The starting design was a 72-residue, three-helix minibinder set against a mostly helical surface of PlcR, a phospholipase C accessory protein from Burkholderia.

Target sequence: MTNPAAASPVNFRAQLDGYAHERDALNVADRQARARSLLAQLRADADAGKLDPREASGLADLLLQDAEPDAGARQAAGDALRDHLRDLAMGERPASPARERQDADYVAQSRKIIDEVVRTVPDREQQRVALDSRLAELRRQIYGTDAPVTHGG

Starting binder: MSPEEDYKELKEELKRKIRLLEKAIEKSEKKHGPNSNKTKSLKVKLIRYKAVAKAGPTDEGYWEMKQIKAEL

Structure prediction before any mutation:
């Protein structure tokens, strides 16, 4: 789930989950600051290939409601971020037949690993730790040392 | 069951829960007001569910859908 090479001490998904749980207790300024921090992390993860740019675009739209209450600022920030994420998505090449087979194999095996971890590990945070380790190993097995850093791989 | 069929079923369940959550938000807005802590908490939960629905067939998306399916 998370990439240990990320600069943040806590991965984006954990930060988003924390925000979702704490949001109602935060005042407007703190909520704004947390949403802005999440948006910065979202962009960093998309740049690093840790977050699919198309997924990032949807998450950004949702976070901007808290980060930029002013409609004009929200539109400007949203347009700039969407343009950036679009450029990242457009840089991807079409998959080859060999890569398509690798991707299909990865999807089948990763889902089995996720199902097993969810069934056998009760704590959500420990699930995330186990998945990070096991999915990284699976990526090495299927793709070698050039494993993709996106959510699909 | 094939991975595609399992994912499809999870996504349909997620879509159903999103619709139920949208209805719950409407009821909470009428009962508690649109800016109540109850209503805002439901809206943040909706953000999470919609983000998972938009993730597509990623590892994170699949794992999150399994978590959401297990929630009451």
């Amino acid at each position: 789930m998370t990439n240990p090479a990320a600069a943040s001490p806590v991965n984006f998904r954990a930060q988003l989950d924390g925000y979702a749980h704490e949001r109602d207790a935060l005042n407007v300024a703190d909520r704004q600051a947390r949403a802005r921090s999440l948006l910065a992390q979202l962009r960093a993860d998309a740049d690093a290939g840790k977050l699919d740019p198309r997924e990032a675009s949807g998450l950004a739209d949702l976070l901007l409601q808290d980060a930029e209450p002013d409609a004009g600022a929200r539109q400007a920030a949203g347009d700039a971020l969407r343009d950036h994420l679009r450029d990242l998505a457009m840089g991807e090449r079409p998959a080859s037949p060999a890569r398509e087979r690798q991707d299909a194999d990865y999807v089948a095996q990763s889902r089995k690993i996720i199902d097993e971890v969810v069934r056998t590990v009760p704590d959500r945070e420990q699930q995330r730790v186990a998945l990070d380790s096991r999915l990284a190993e699976l990526r090495r097995q299927i793709y070698g040392t050039d494993a993709p850093v996106t959510h699909g791989g | 069951m094939s991975p595609e069929e399992d994912y499809k079923e999870l996504k349909e369940e997620l879509k159903r829960k999103i619709r139920l959550l949208e209805k719950a938000i409407e009821k909470s807005e009428k009962k508690h007001g649109p800016n109540s802590n109850k209503t805002k908490s439901l809206k943040v939960k909706l953000i999470r569910y919609k983000a998972v629905a938009k993730a597509g067939p990623t590892d994170e998306g699949y794992w999150e859908m399994k978590q959401i399916k297990a929630e009451l």

Binder helix 2 lay across target Ala20, Asp24, Glu55, Leu59 and Leu62. On helix 3, Asp59 hydrogen-bonded to target Tyr106 and Ser110, Tyr62 and Trp63 rested on target Ile114, and Lys66 paired with target Asp115. Helix 1 touched target Arg111. All structures and binding effects here came from computation, not measurement. Each step edited the running best, and only improvements were carried forward.

Step 1 introduced p.Lys54Phe and p.Asp59Gly, which impaired predicted binding. Binder Lys54 had only grazed target Gly58, whereas Asp59 had hydrogen-bonded to target Tyr106 and Ser110. Glycine has no side chain to offer them, a plausible cost, but the variant could not be placed reliably.

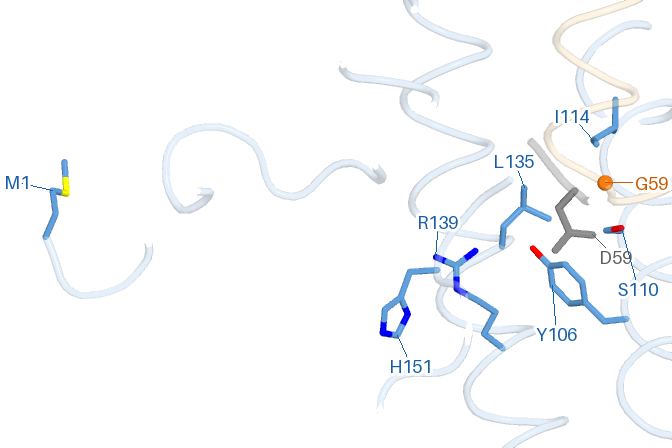
Binder p.Asp59Gly near target Tyr106 and Ser110, with old side chains gray, new ones orange and target residues blue. Only one of the repeated predictions is pictured each time, with dashes for its possible hydrogen bonds; the text follows the consensus of the predictions, so the two can differ.

Carrying p.Ile47Phe and p.Ala55Glu in step 2, the binder was predicted to attach more firmly. Ile47 had rested on target Leu62 alone; in a shifted pose, Phe47 also reached target Leu16, Tyr19, Ala20 and Arg23, suggesting that the ring filled this largely nonpolar patch better. Binder Glu55 gained a salt bridge to target Arg13 but sat near the like charge of the target's own Glu55. Both edits were kept.

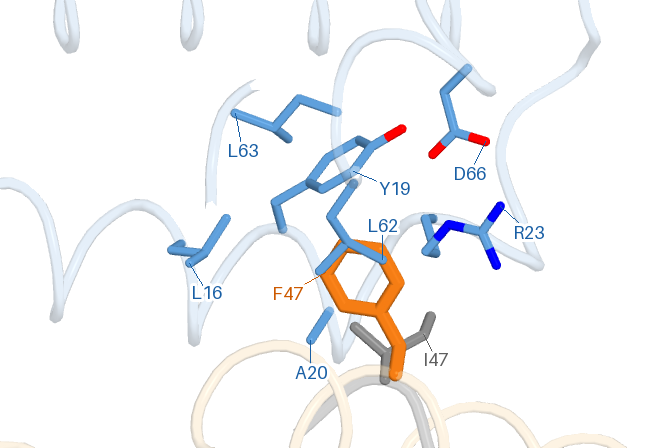
Binder p.Ile47Phe among target Leu16, Tyr19 and Leu62, with the old binder laid onto the new pose.

The step 3 variant, with p.Pro3Glu, p.Tyr62Arg and p.Glu64Lys, was expected to bind far worse. No dependable pose emerged. Binder Pro3 and Tyr62 had both leaned on target Arg111, and Glu64 had paired with target Arg124. New positive charges near those arginines may have been repelled.

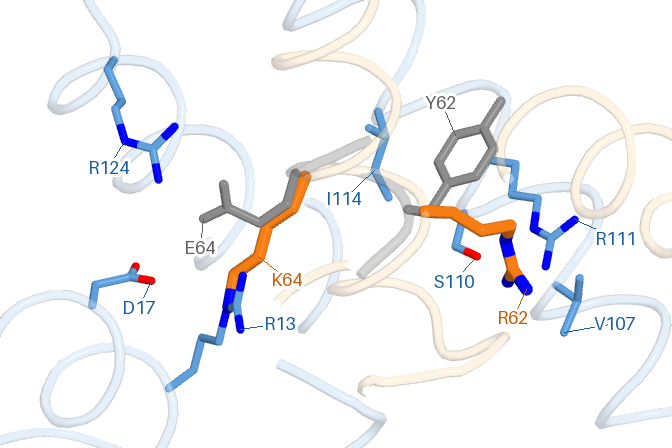
Binder p.Tyr62Arg and p.Glu64Lys near target Arg111 and Arg124, overlaid on the earlier pose.

Step 4 put p.Glu55Ala, p.Gly61Ser and p.Trp63Ile on the binder: predicted binding went up against the running best. Restoring Ala55 gave up the bridge to target Arg13 but removed the like charge beside target Glu55 and added contact with target Leu59. Ile63 kept tryptophan's nonpolar partners, target Ile114 and Leu131, and shed its polar ones. Binder Ser61 brushed target Arg13, which now paired with binder Glu64. Charge relief or a neater fit may have helped, and all three edits stayed.

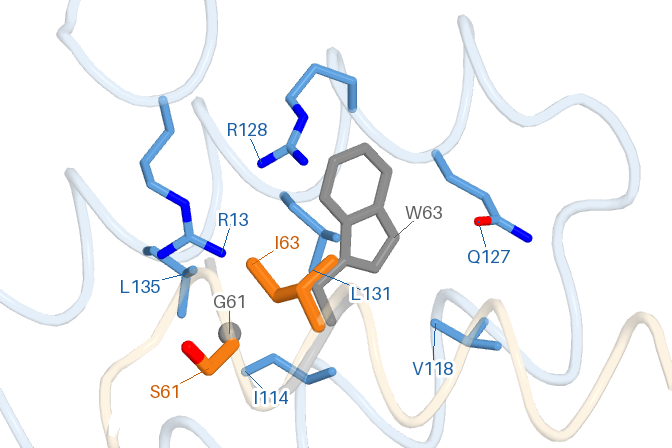
Binder p.Trp63Ile and p.Gly61Ser with target Arg13, Ile114 and Leu131.

Relative to the running best, p.Ala51Tyr with p.Tyr62Trp in step 5 was predicted to bind far worse. Binder Tyr51 pressed on target Leu16 and Leu59, which alanine had only skimmed, and hydrogen-bonded to target Asp17. Trp62, however, lost tyrosine's contact with target Ile114 and hydrogen bond to target Asp115. Those losses may have outweighed the gains.

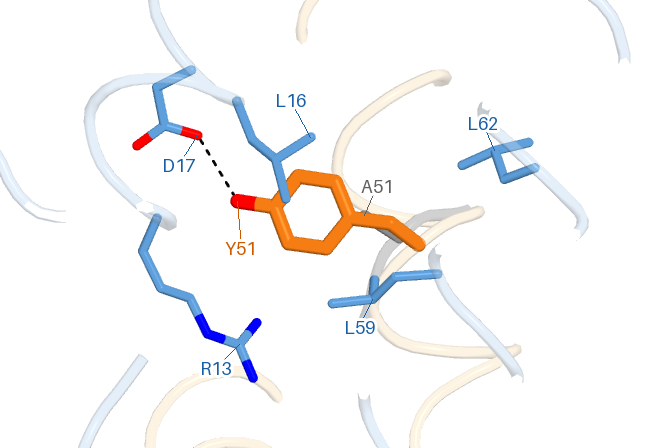
Binder p.Ala51Tyr beside target Leu16, Asp17 and Leu59.

The bottom line on p.Asp6Glu and p.Ala55Val, step 6, was poorer predicted binding. Binder Val55 touched the same target residues as alanine, Glu55 and Leu59. Binder Asp6 had lacked a steady partner, while the longer Glu6 came near target Asp115, possibly repelling it. Binder Lys50 also lost contact with target Leu62.

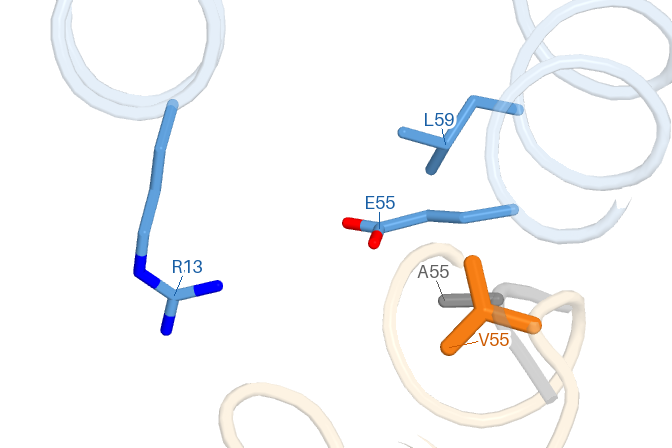
Binder p.Ala55Val beside target Glu55 and Leu59.

When introduced in step 7, p.Lys50Met and p.Thr58Leu severely impaired modelled binding. Binder Lys50 had lain against target Leu62, and the loop residue Thr58 against target Glu55. Both edits removed polar groups, but without a trustworthy pose the cause remained unclear.

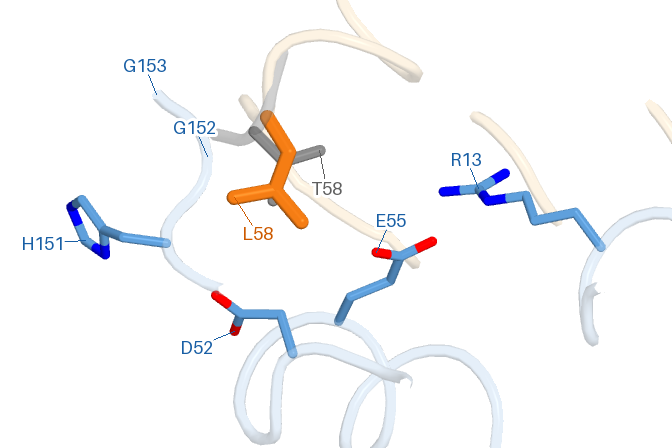
Binder p.Thr58Leu near target Asp52, Glu55 and Gly152.

With p.Glu4Gln, p.Ala55Tyr and p.Glu64Ser in step 8, the binder was expected to attach far less firmly. Its placement was uncertain. Binder Glu4 had hardly touched target Arg111, but serine could not replace Glu64's salt bridge to target Arg13, and tyrosine may have crowded target Glu55 and Leu59.

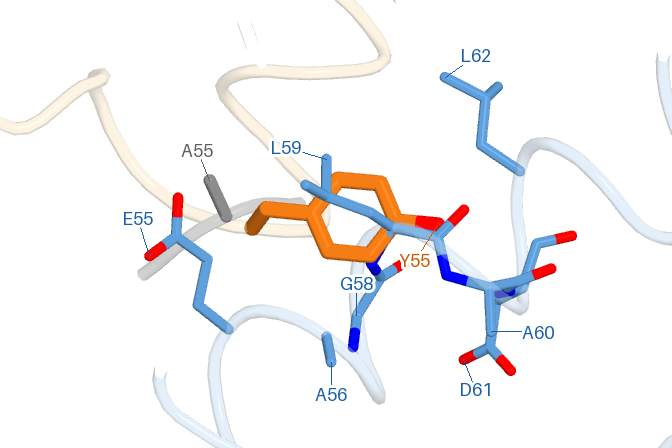
Binder p.Ala55Tyr near target Glu55 and Leu59, overlaid on the earlier pose.

The p.Phe47Met and p.Ile63Met variant of step 9 was computed to bind far worse. It had no convincing pose. Methionine is hydrophobic but flexible, so it may have matched neither the flat ring against target Leu16 and Tyr19 nor the branched isoleucine against target Ile114 and Leu131.

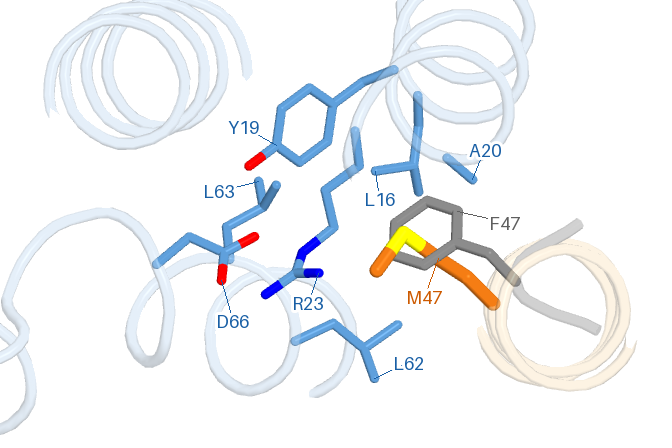
Binder p.Phe47Met among target Leu16, Tyr19 and Leu62.

Step 10 put p.Glu4Asn, p.Ala55Leu and p.Ser61Asp on the binder: predicted binding fell far below the running best. Binder Glu4 and Ser61 had made only glancing contacts, while Ala55 had sat against target Glu55 and Leu59. Leucine may have fitted poorly there, though no reliable pose showed it.

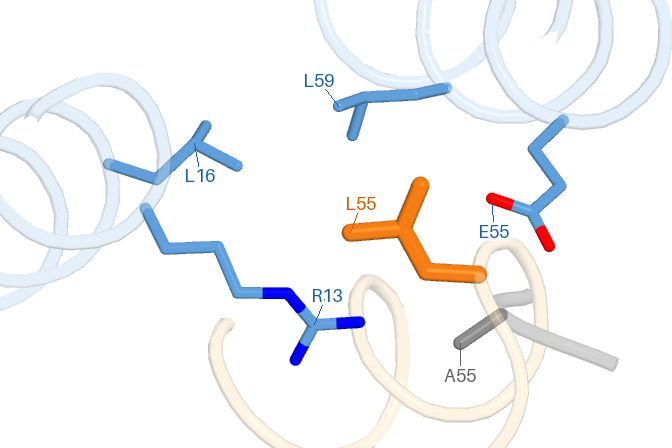
Binder p.Ala55Leu beside target Arg13, Glu55 and Leu59.

Relative to the running best, p.Arg19Lys with p.Val52Ile in step 11 was predicted to bind better. Binder position 19 had no lasting target contact before or after, and Ile52, like valine, just grazed target Arg13. The contacts did not explain the gain. Both edits were carried forward.

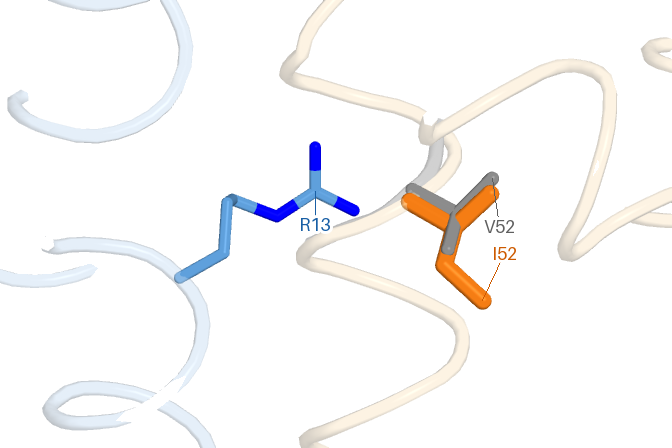
Binder p.Val52Ile near target Arg13.

For p.Val44Leu, p.Lys54Gly and p.Gln67Met in step 12, the upshot was much poorer predicted binding. Binder Val44 had met target Ala20 and His21, Lys54 had met target Gly58, and Gln67 had hydrogen-bonded to target Gln127. The new pose was unresolved, but methionine would likely forfeit that bond, and glycine may have loosened helix 2.

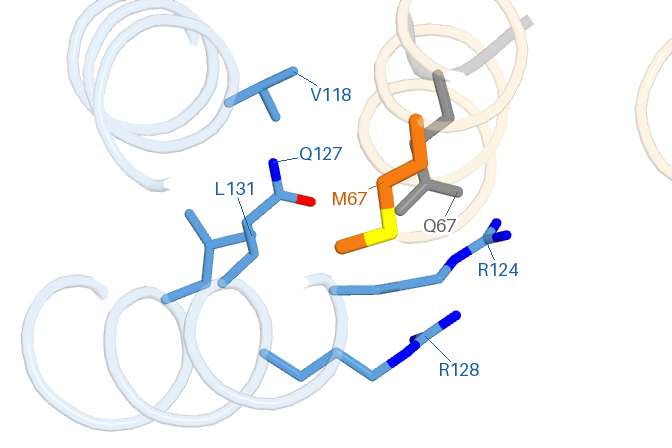
Binder p.Gln67Met near target Val118, Arg124 and Gln127.

Introducing p.Lys40Glu, p.Phe47Leu and p.Lys66Val in step 13 greatly impaired computed binding. The variant could not be positioned with confidence. Binder Glu40 would bring an acid toward target Asp24, Leu47 would offer less surface than the ring, and Val66 could not form lysine's salt bridge to target Asp115. Any of these may have mattered.

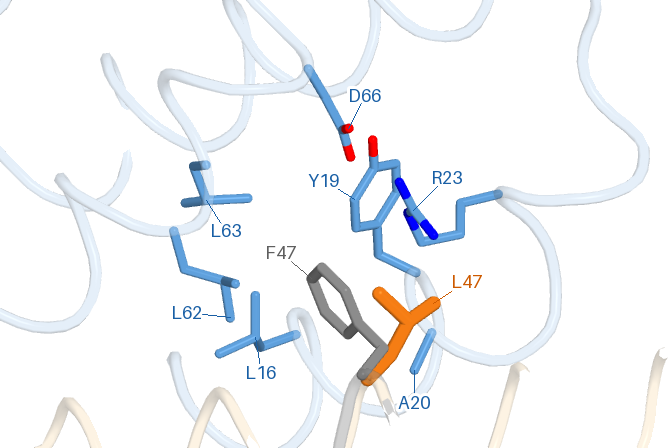
Binder p.Phe47Leu among target Leu16, Tyr19 and Leu62, overlaid on the earlier pose.

Carrying p.Ala51Glu and p.Tyr62Arg in step 14, the binder was predicted to attach much less firmly. No credible pose was found. Judging from the old contacts, binder Glu51 would put a charge beside target Leu16, Leu59 and Leu62, while Arg62 would face target Arg111 with a like charge in place of a ring.

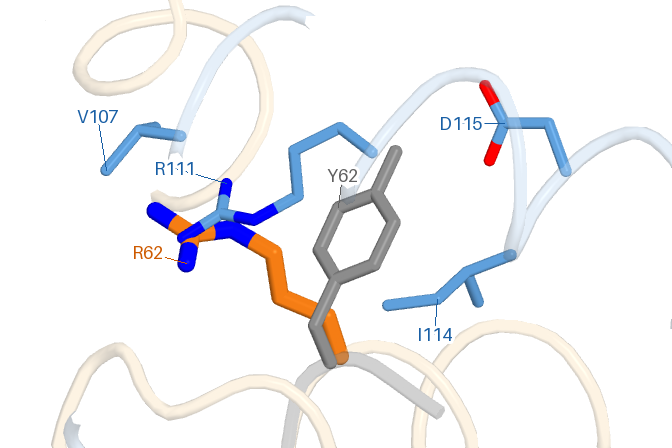
Binder p.Tyr62Arg near target Arg111, Ile114 and Asp115, overlaid on the earlier pose.

The step 15 variant, p.Asp59Lys with p.Lys66Arg, was modelled as binding far worse. Binder position 59 left target Tyr106 and Gly152 for a salt bridge to target Asp103. Position 66 lost its bridge to target Asp115 and ended up beside positively charged target Arg111. Binder Tyr62 also lost its hydrogen bond, and Ile63 its contact with target Leu131, suggesting that helix 3 had slid out of place.

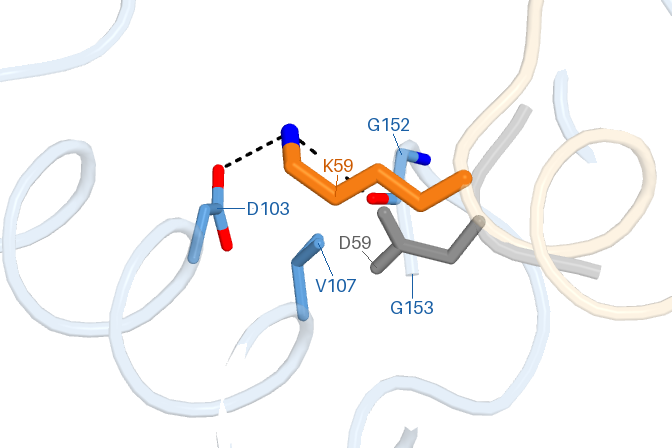
Binder p.Asp59Lys near target Asp103 and Val107, with the old binder laid onto the new pose.

Step 16 put p.Phe47Pro, p.Asp59Glu and p.Tyr62Ile on the binder: predicted binding dropped steeply against the running best. With no dependable pose, the reasons could only be inferred. Proline removed the ring and may have kinked helix 2, glutamate may have overreached target Tyr106, and isoleucine lacked a hydroxyl for target Asp115.

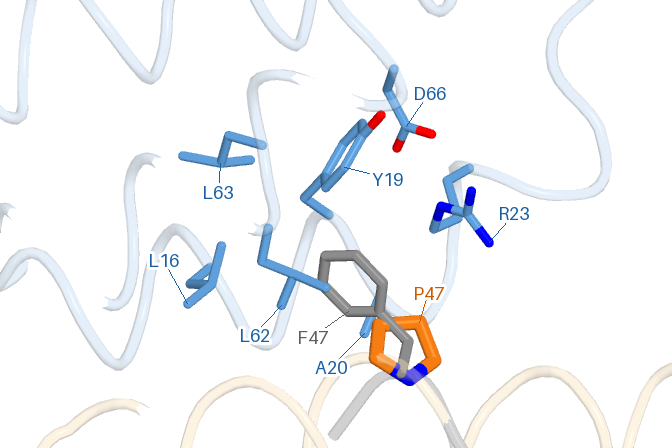
Binder p.Phe47Pro among target Leu16, Tyr19 and Leu62, overlaid on the earlier pose.

The overall best was the step 11 design, which had a confidently modelled interface and was predicted to bind far better than the start. Its net edits were p.Arg19Lys, p.Ile47Phe, p.Val52Ile, p.Gly61Ser and p.Trp63Ile.

Final binder: MSPEEDYKELKEELKRKIKLLEKAIEKSEKKHGPNSNKTKSLKVKLFRYKAIAKAGPTDESYIEMKQIKAEL

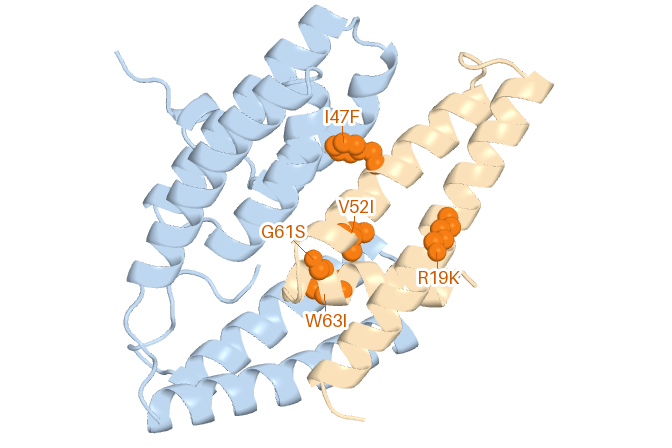
The final complex, with the target pale blue, the binder pale orange and side chains that differ from the start as orange spheres.

The predictions favored a binder that covered two nonpolar patches, although no edit was tested alone. On helix 2, that meant an aromatic Phe47 against target Leu16, Tyr19 and Leu62. On helix 3, it meant a branched Ile63 against target Ile114 and Leu131, beside a Tyr62 that offered its ring to target Arg111 and its hydroxyl to target Asp115. Around these, the favored design matched polar partners: binder Asp59 with target Tyr106, binder Glu64 with target Arg13, binder Lys66 with target Asp115, and binder Gln67 with target Gln127.

The predictions disfavored variants that replaced binder Phe47, Asp59 or Tyr62, broke those polar pairs, brought positive charge toward target Arg111, or put tyrosine or glutamate at binder position 51. Alanine looked safest at binder position 55: glutamate appeared in one improved design, but every variant with valine, leucine or tyrosine there fared worse.